Shaping a minibinder against a peptidase A2 domain

The binder covers a patch of exposed strands, their connecting loops and a neighboring helix on a peptidase A2 domain-containing protein from the Microgenomates group. All structures and outcomes here are computed, and none has been checked by experiment.

Target sequence: MSDFVEFSYSDIPVKALATSKRSILISRPIIPVTILYKSRFVQYQALLDTGADYNVFHADIADYLGINLTKGKTMKIAGIGGDSIKGYKHNVEMKVGRNLIMTTIVFSRQIPDNAIAVLGNQGFFDHFSVTFNYKAKTISIR

Starting binder, 75 residues: RKLYAYDLNDEEMEILIRRIARFFEEFPGKGRRLRKQFERLLKKGDRQGLIRLFFELEDDNPDLFREFMEELDAQ

The two are predicted to dock like this:
């Protein structure tokens, strides 16, 4: 029995220009995840990001799960332009396709409300072998 | 970007438990260890463990899992 799972890239509307009323579709490797904490769970979507060192989610997700945010170990994550954001590291269970893993997520209130959650090296890619096939628009995870 | 957050009440937990029990009734050769784990979790009233087990069984009966999740979302 293989733990193999395959997802399709997601088409995301993105404005071609800041002033444009029209959007173009950009394909991104966004996958469904379930985050479990104690007796609560959320179903959400997150971007596979090989440039991210950690799994990083908005703290609202921690609130929905009943996680006591500030009890997590404090971390700083480098932001664009040299700015850093403060986050809190917490242990959760994460389901990806049929795979259920114990992992960590860094939650932060300083993430913009419209920013997508990211899955990074420590907490996701250290659990899975991932193949990105942009030509076929598929992501294989084993 | 869809976010679905779940905090199951007692009735929803009973439905989840019945679906796990149905799985083991329909597939009696599947996972003797998992059946014993289910019985232990029920005896302890371990809600977190029962939810975890439900998600672990998705691969073996994805229709049952999907139907339960759709029922939750329809409310």
């Amino acid at each position: 029995m293989s733990d193999f799972v395959e997802f399709s890239y997601s088409d995301i509307p993105v404005k071609a220009l800041a002033t444009s009323k029209r959007s173009i579709l950009i394909s991104r490797p966004i996958i469904p995840v379930t985050i479990l904490y104690k007796s609560r769970f959320v179903q959400y979507q997150a971007l596979l990001d090989t440039g991210a060192d950690y799994n990083v989610f908005h703290a609202d997700i921690a609130d929905y799960l009943g996680i006591n945010l500030t009890k997590g170990k404090t971390m700083k994550i480098a932001g664009i332009g040299g700015d850093s954001i403060k986050g809190y590291k917490h242990n959760v269970e994460m389901k990806v396709g049929r795979n259920l893993i114990m992992t960590t997520i860094v939650f932060s209130r300083q993430i913009p409300d419209n920013a997508i959650a990211v899955l990074g090296n420590q907490g996701f890619f250290d659990h899975f072998s991932v193949t990105f096939n942009y030509k076929a628009k598929t992501i294989s995870i084993r | 970007r869809k976010l679905y957050a779940y905090d199951l009440n007692d009735e929803e937990m009973e439905i989840l438990i019945r679906r796990i029990a149905r799985f083991f009734e329909e597939f009696p050769g599947k996972g003797r260890r998992l059946r014993k784990q289910f019985e232990r979790l029920l005896k302890k009233g371990d809600r977190q463990g029962l939810i975890r087990l439900f998600f672990e069984l998705e691969d073996d009966n994805p229709d049952l899992f999907r139907e339960f999740m759709e029922e939750l979302d329809a409310q």

Each design makes swaps in the working design, the best so far, and is compared with it. Residues belong to the binder unless assigned to the target.

Q: Strand residue Tyr4 pairs its backbone with target Gln43, while Phe55, on the third helix, rests against target Thr34, Leu36, Phe41 and Lys95. What does Y4R+F55V do?

A: It is expected to hurt, and the starting design stays. No reliable bound pose emerges. Valine may be too small to fill the ring's place, though the swaps are not separated.

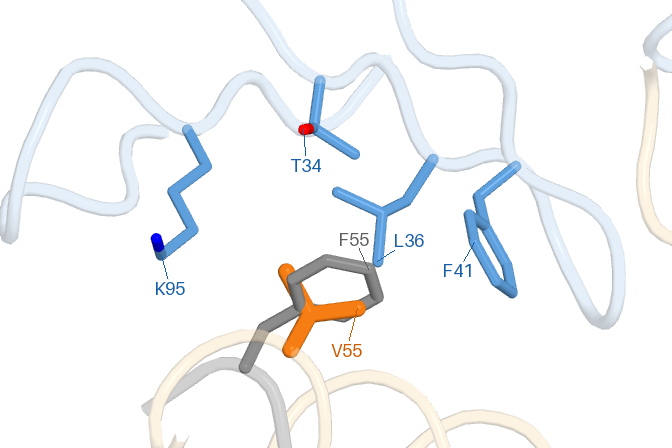
F55V beside target Thr34, Leu36, Phe41 and Lys95, with the old side chain gray, the new one orange and target residues blue. In every panel, a dashed line is a polar contact in that particular model; only those that persist from model to model count as bonds in the text.

Q: Leu3, in the opening loop, lies against target Val42, Tyr44, Ile61 and Tyr64. Met69, on the fourth helix, touches target Phe41. How does L3M+M69Q fare?

A: The pair is predicted to impair binding and is dropped. Both swaps alter hydrophobic contacts, but without a dependable model of the complex, neither can be singled out.

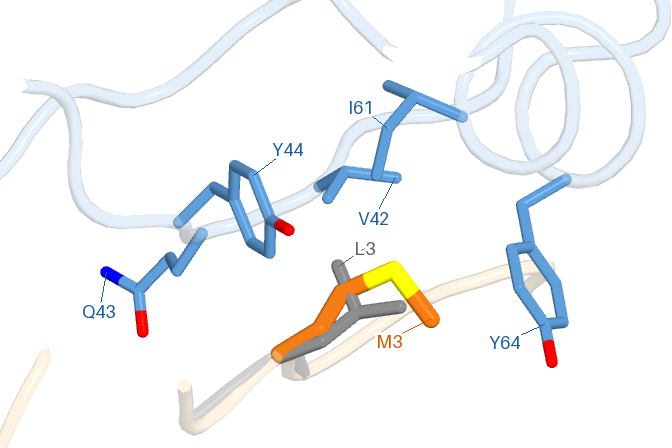
L3M with target Val42, Gln43, Tyr44, Ile61 and Tyr64.

Q: Tyr4 hydrogen-bonds to target Gln43 through the backbone, and Glu56, on the third helix, grazes target Leu100. What follows from Y4H+E56T?

A: This design is expected to hurt and is set aside. Its placement on the target is uncertain, and the old contacts offer little explanation.

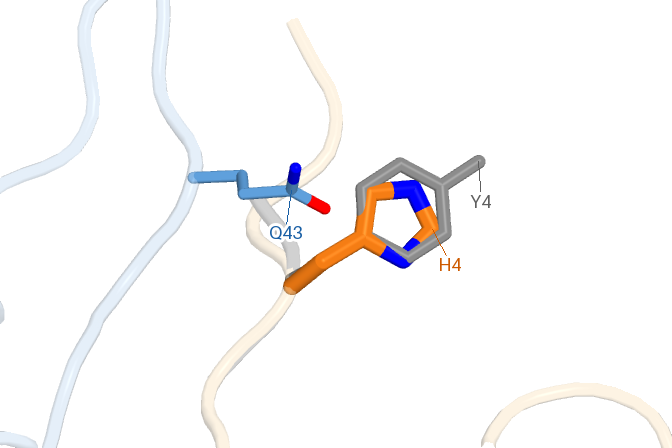
Y4H next to target Gln43.

Q: Arg1, at the binder's tip, touches target Tyr44 and Ile116 and hydrogen-bonds to the backbone of target Asp113. Phe55 covers target Thr34, Leu36, Phe41 and Lys95. What about R1Q+F55V?

A: Binding is predicted to be greatly impaired, with no trustworthy pose, so the starting design remains. Both designs containing Val55 lose ground, which suggests the large ring matters without proving it.

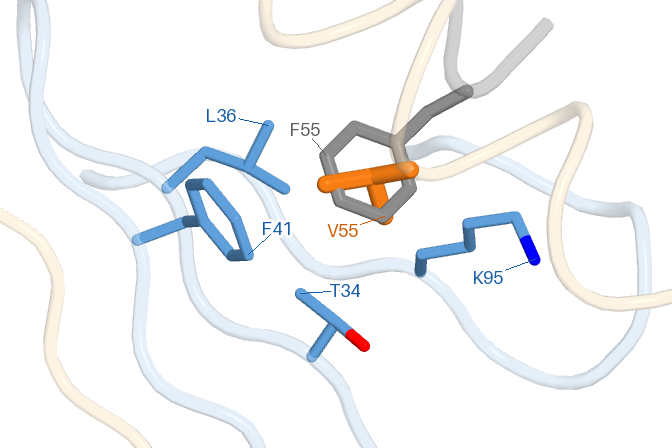
F55V among target Thr34, Leu36, Phe41 and Lys95.

Q: Tyr4 pairs with target Gln43, and Leu34, on the second helix, has no steady target contact. Ile51, on the third, touches target Ser39 and Phe41, and Met69 also meets that ring. What does Y4R+L34H+I51V+M69Q do?

A: The set is predicted to improve binding and becomes the working design. Arg4 keeps the backbone pairing, Val51 keeps both contacts, and His34 stays off the interface. Gln69 hydrogen-bonds to target Gln43, against which Phe65 now packs. These additions may help, but Y4R and M69Q also appear in earlier losing designs, so no one swap earns the credit.

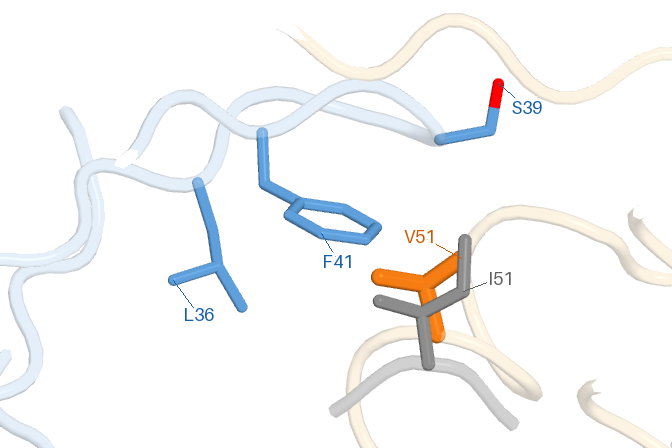
I51V near target Leu36, Ser39 and Phe41.

Q: Gln48, on the third helix, leans on target Lys38 in a loop. What is the effect of Q48D?

A: This single swap is expected to help and is carried forward. Asp48 retains target Lys38, adds contact with target Ser39 and hydrogen-bonds to that residue's backbone. A short carboxylate probably suits this loop by accepting the bond at close range, with a positive lysine nearby.

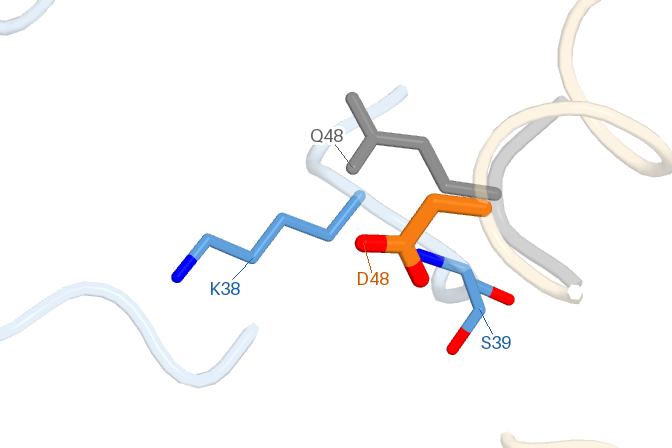
Q48D beside target Lys38 and Ser39.

Q: Glu56 only brushes target Leu100, while loop residue Glu58 forms a salt bridge with target Lys95. How does E56V+E58D compare?

A: Together they are predicted to improve binding, and both are kept. Val56 still just brushes target Leu100, Asp58 preserves the salt bridge, and Asp48 loses its packing against target Ser39. The contacts do not explain the gain.

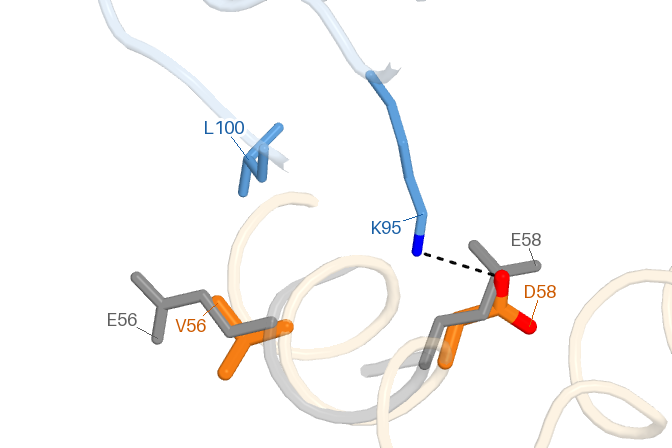
E58D and E56V with target Lys95 and Leu100.

Q: Leu3 contacts target Val42, Tyr44, Ile61 and Tyr64, and Asp58 bridges to target Lys95. On the fourth helix, Phe65 touches target Phe41 and Gln43, while Phe68 skims target Phe41. What happens with L3M+D58W+F65Y+F68I?

A: The combination is expected to hurt badly and is discarded. Met3 keeps leucine's partners, but Trp58 has a backbone hydrogen bond to target Lys95 in place of the salt bridge. Tyr65 and Ile68 make no steady contact. Asp59 loses its own bridge to that lysine, and Tyr6 and Gln69 lose hydrogen bonds to target Gln43. These losses plausibly outweigh new packing by Leu8 and Leu64 on target Phe41.

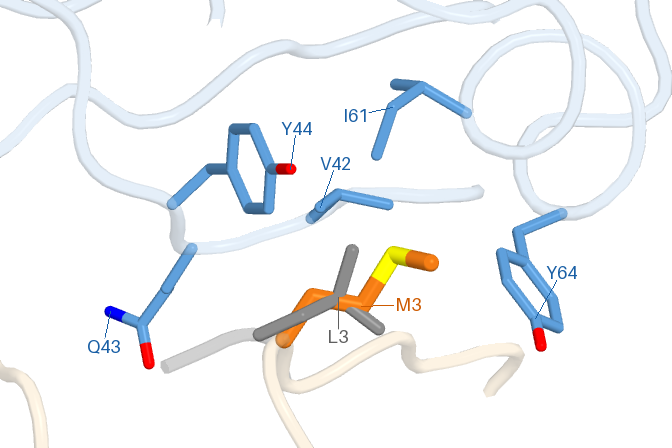
L3M amid target Val42, Gln43, Tyr44, Ile61 and Tyr64.

Q: Leu3 has the same four partners, and Asp48 touches target Lys38 and bonds to the backbone of target Ser39. What comes of L3I+D48E?

A: Impaired binding is predicted, so the working design stands. Ile3 gives up target Val42, and Tyr6 loses its hydrogen bond to target Gln43. Glu48 touches both loop residues but lacks the backbone bond, perhaps because it is one carbon too long, like the original glutamine. Either swap could contribute.

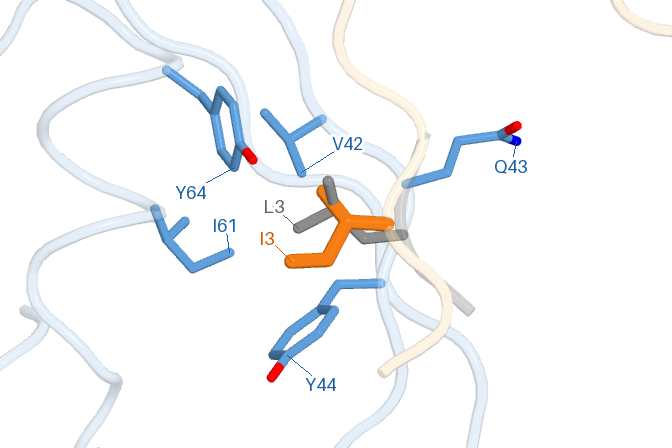
L3I with target Val42, Gln43, Tyr44, Ile61 and Tyr64.

Q: Leu3 sits against target Val42, Tyr44, Ile61 and Tyr64, and strand residue Ala5 also touches that last tyrosine. What does L3P+A5V do?

A: Predicted binding is about the same, and the pair is not adopted. Pro3 keeps every partner except target Val42, which Val5 picks up while still touching target Tyr64. The hydrophobic coverage may simply be redistributed.

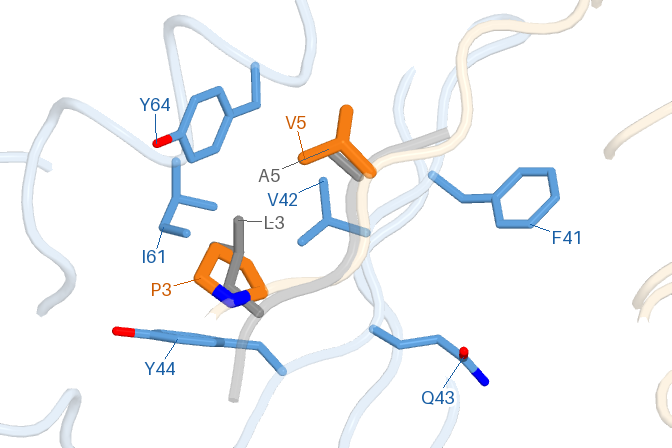
L3P and A5V near target Phe41, Val42, Gln43, Tyr44, Ile61 and Tyr64.

Q: Lys2, in the opening loop, lightly touches target Gln43, Tyr44 and Gln45. Loop residue Asp59 bridges to target Lys95 and rests on target Arg98. How does K2Q+D59Y fare?

A: Little difference is expected, and the working design is unchanged. Gln2 is as peripheral as lysine. Tyr59 keeps target Arg98 but loses the salt bridge, and Phe55 loses a backbone hydrogen bond to target Lys95. The bridge from position 59 seems dispensable, perhaps because Asp58 is still present.

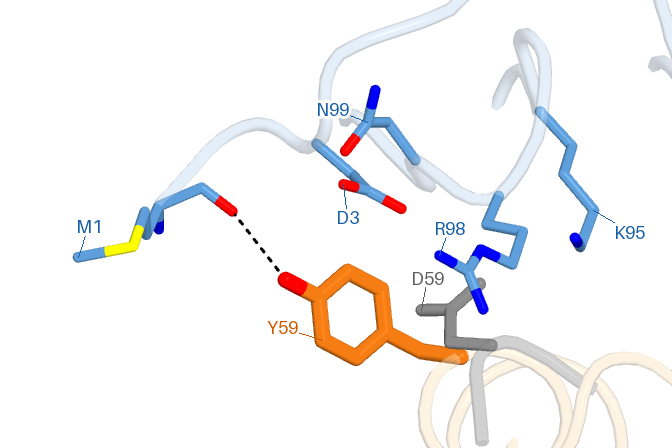
D59Y with target Met1, Asp3, Lys95, Arg98 and Asn99.

Q: Leu3 again starts on target Val42, Tyr44, Ile61 and Tyr64, while Pro62, in the loop before the fourth helix, touches target Arg98. What about L3P+P62D?

A: This pair is expected to help and enters the working design. Pro3 lets go of target Val42 only, and Asp62 has no steady contact. Leu8 gains target Phe41 and Asp48 regains target Ser39, while Asp59 loses its salt bridge. Extra negative charge near target Lys95 and Arg98 might be favorable, but neither swap is tested alone.

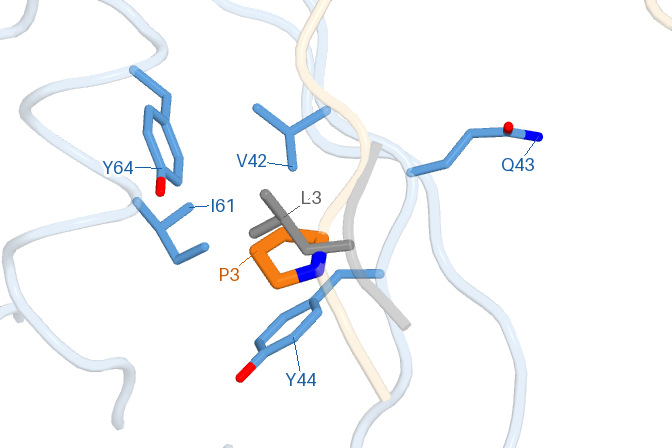
L3P beside target Val42, Gln43, Tyr44, Ile61 and Tyr64.

Q: Arg47, on the third helix, makes glancing contact with target Ser39, and Phe65 packs against target Phe41 and Gln43. What follows from R47I+F65P?

A: It is predicted to impair binding severely and is rejected. No convincing pose is found. Proline removes an aromatic contact and can disrupt a helix, making it a plausible cause, although R47I may share the blame.

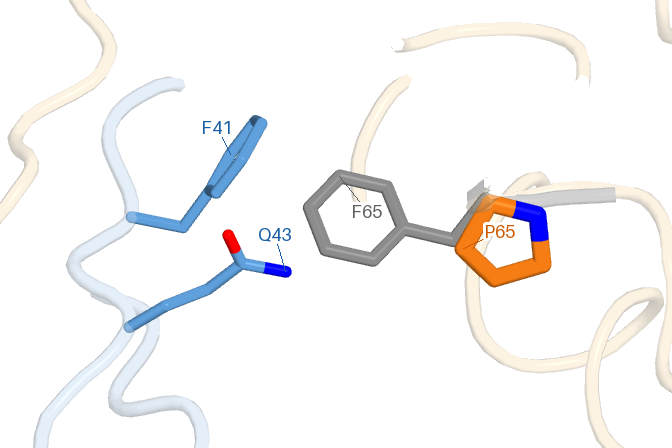
F65P next to target Phe41 and Gln43.

Q: In the current model, Asp58 makes a backbone hydrogen bond to target Lys95. What does D58W do alone?

A: The swap is expected to hurt, so Asp58 stays. Trp58 merely packs against the lysine, Leu8 leaves target Phe41, and Asp48 stops packing on target Ser39. Other contacts appear without compensating: Arg52 touches target Leu36, Asp59 bridges to target Lys95, and Asp62 to target Arg98. An acid probably suits this positive neighborhood better than a bulky neutral ring.

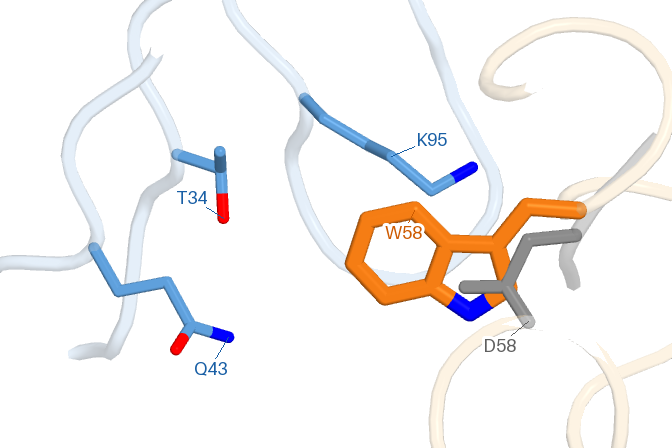
D58W with target Thr34, Gln43 and Lys95.

Q: Arg1 touches target Ile116, Val51 sits on target Ser39 and Phe41, Asp58 bonds to target Lys95, and Asp59 meets target Arg98. How does R1W+V51P+D58M+D59K compare?

A: A large impairment of binding is predicted, and none of the swaps is kept. Trp1 moves to target Tyr44, Pro51 retains valine's partners, Met58 packs on target Lys95, and Lys59 makes a backbone hydrogen bond to target Arg98, which Asp62 now bridges. Asp48 loses target Ser39, and Leu8 loses target Phe41. Proline may distort the third helix, and removing two acids while adding lysine likely suits the basic patch poorly.

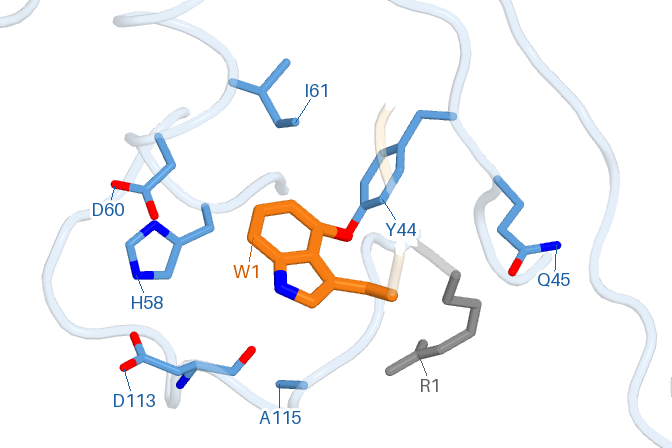
R1W among target Tyr44, Gln45, His58, Asp60, Ile61, Asp113 and Ala115.

Q: Arg1 rests on target Ile116, and Phe68 now packs against target Phe41. What is the effect of R1S+F68L?

A: The pair is predicted to improve binding and is retained. Ser1 only grazes target Tyr44 and Gln45, and Leu68 hardly reaches target Phe41. Asp59 gains a backbone hydrogen bond to target Lys95 as Phe55 loses one, while Asp60 touches target Val5 and bonds to the backbone of target Arg98. The smaller side chains may let the acidic loop settle more closely.

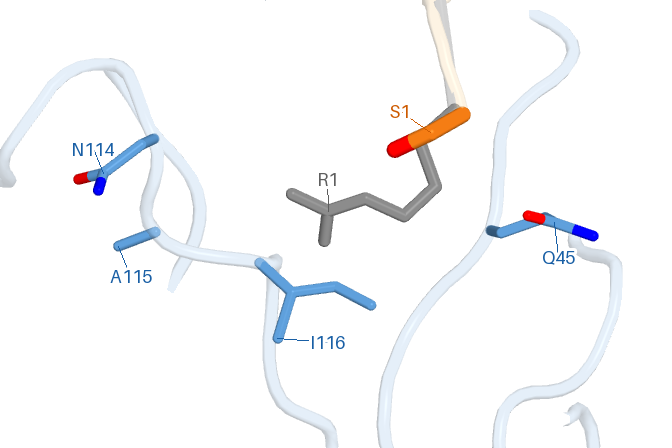
R1S near target Gln45, Asn114, Ala115 and Ile116.

That design is the best overall, with a confidently modelled interface and far better predicted binding than the start. It carries R1S+L3P+Y4R+L34H+Q48D+I51V+E56V+E58D+P62D+F68L+M69Q.

Final binder: SKPRAYDLNDEEMEILIRRIARFFEEFPGKGRRHRKQFERLLKKGDRDGLVRLFFVLDDDNDDLFRELQEELDAQ

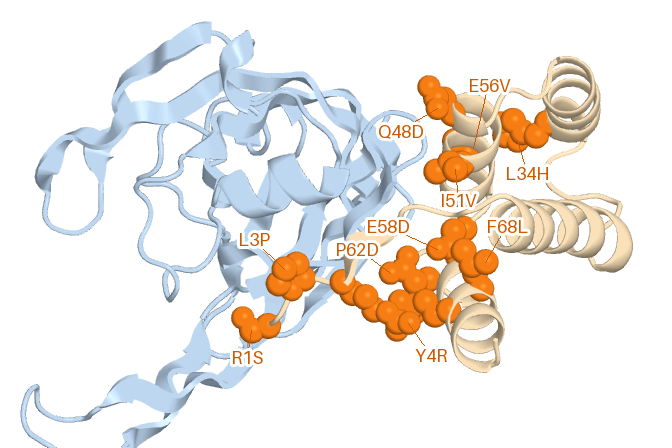
The whole final complex, with the target pale blue, the binder pale orange and side chains that differ from the start as orange spheres.

The predictions favor a binder that pairs a strand with the target, using the backbones of positions 4 and 6 against target Gln43 and Phe41. Hydrophobic side chains surround target Phe41: Tyr6, Leu8, Val51, Phe55 and Phe65. Pro3 and Ala5 cover the nonpolar patch around target Tyr64, while Gln69 offers a polar partner to target Gln43. Positions 1 and 68 need no large contact.

Around this core, the models favor matched charges. Asp7 pairs with target Arg40, Arg52 with target Glu93, Asp58 and Asp62 with target Lys95, and Asp60 with target Arg98. The clearest individual preferences are a short acid at 48, bonding to the backbone of target Ser39, and aspartate over tryptophan at 58.

Avoid bulky neutral residues at 58. On weaker evidence from combined swaps, the predictions also argue against shrinking Phe55, replacing Phe65, lengthening Asp48, adding positive charge to the acidic loop, or placing proline at helical positions 51 and 65.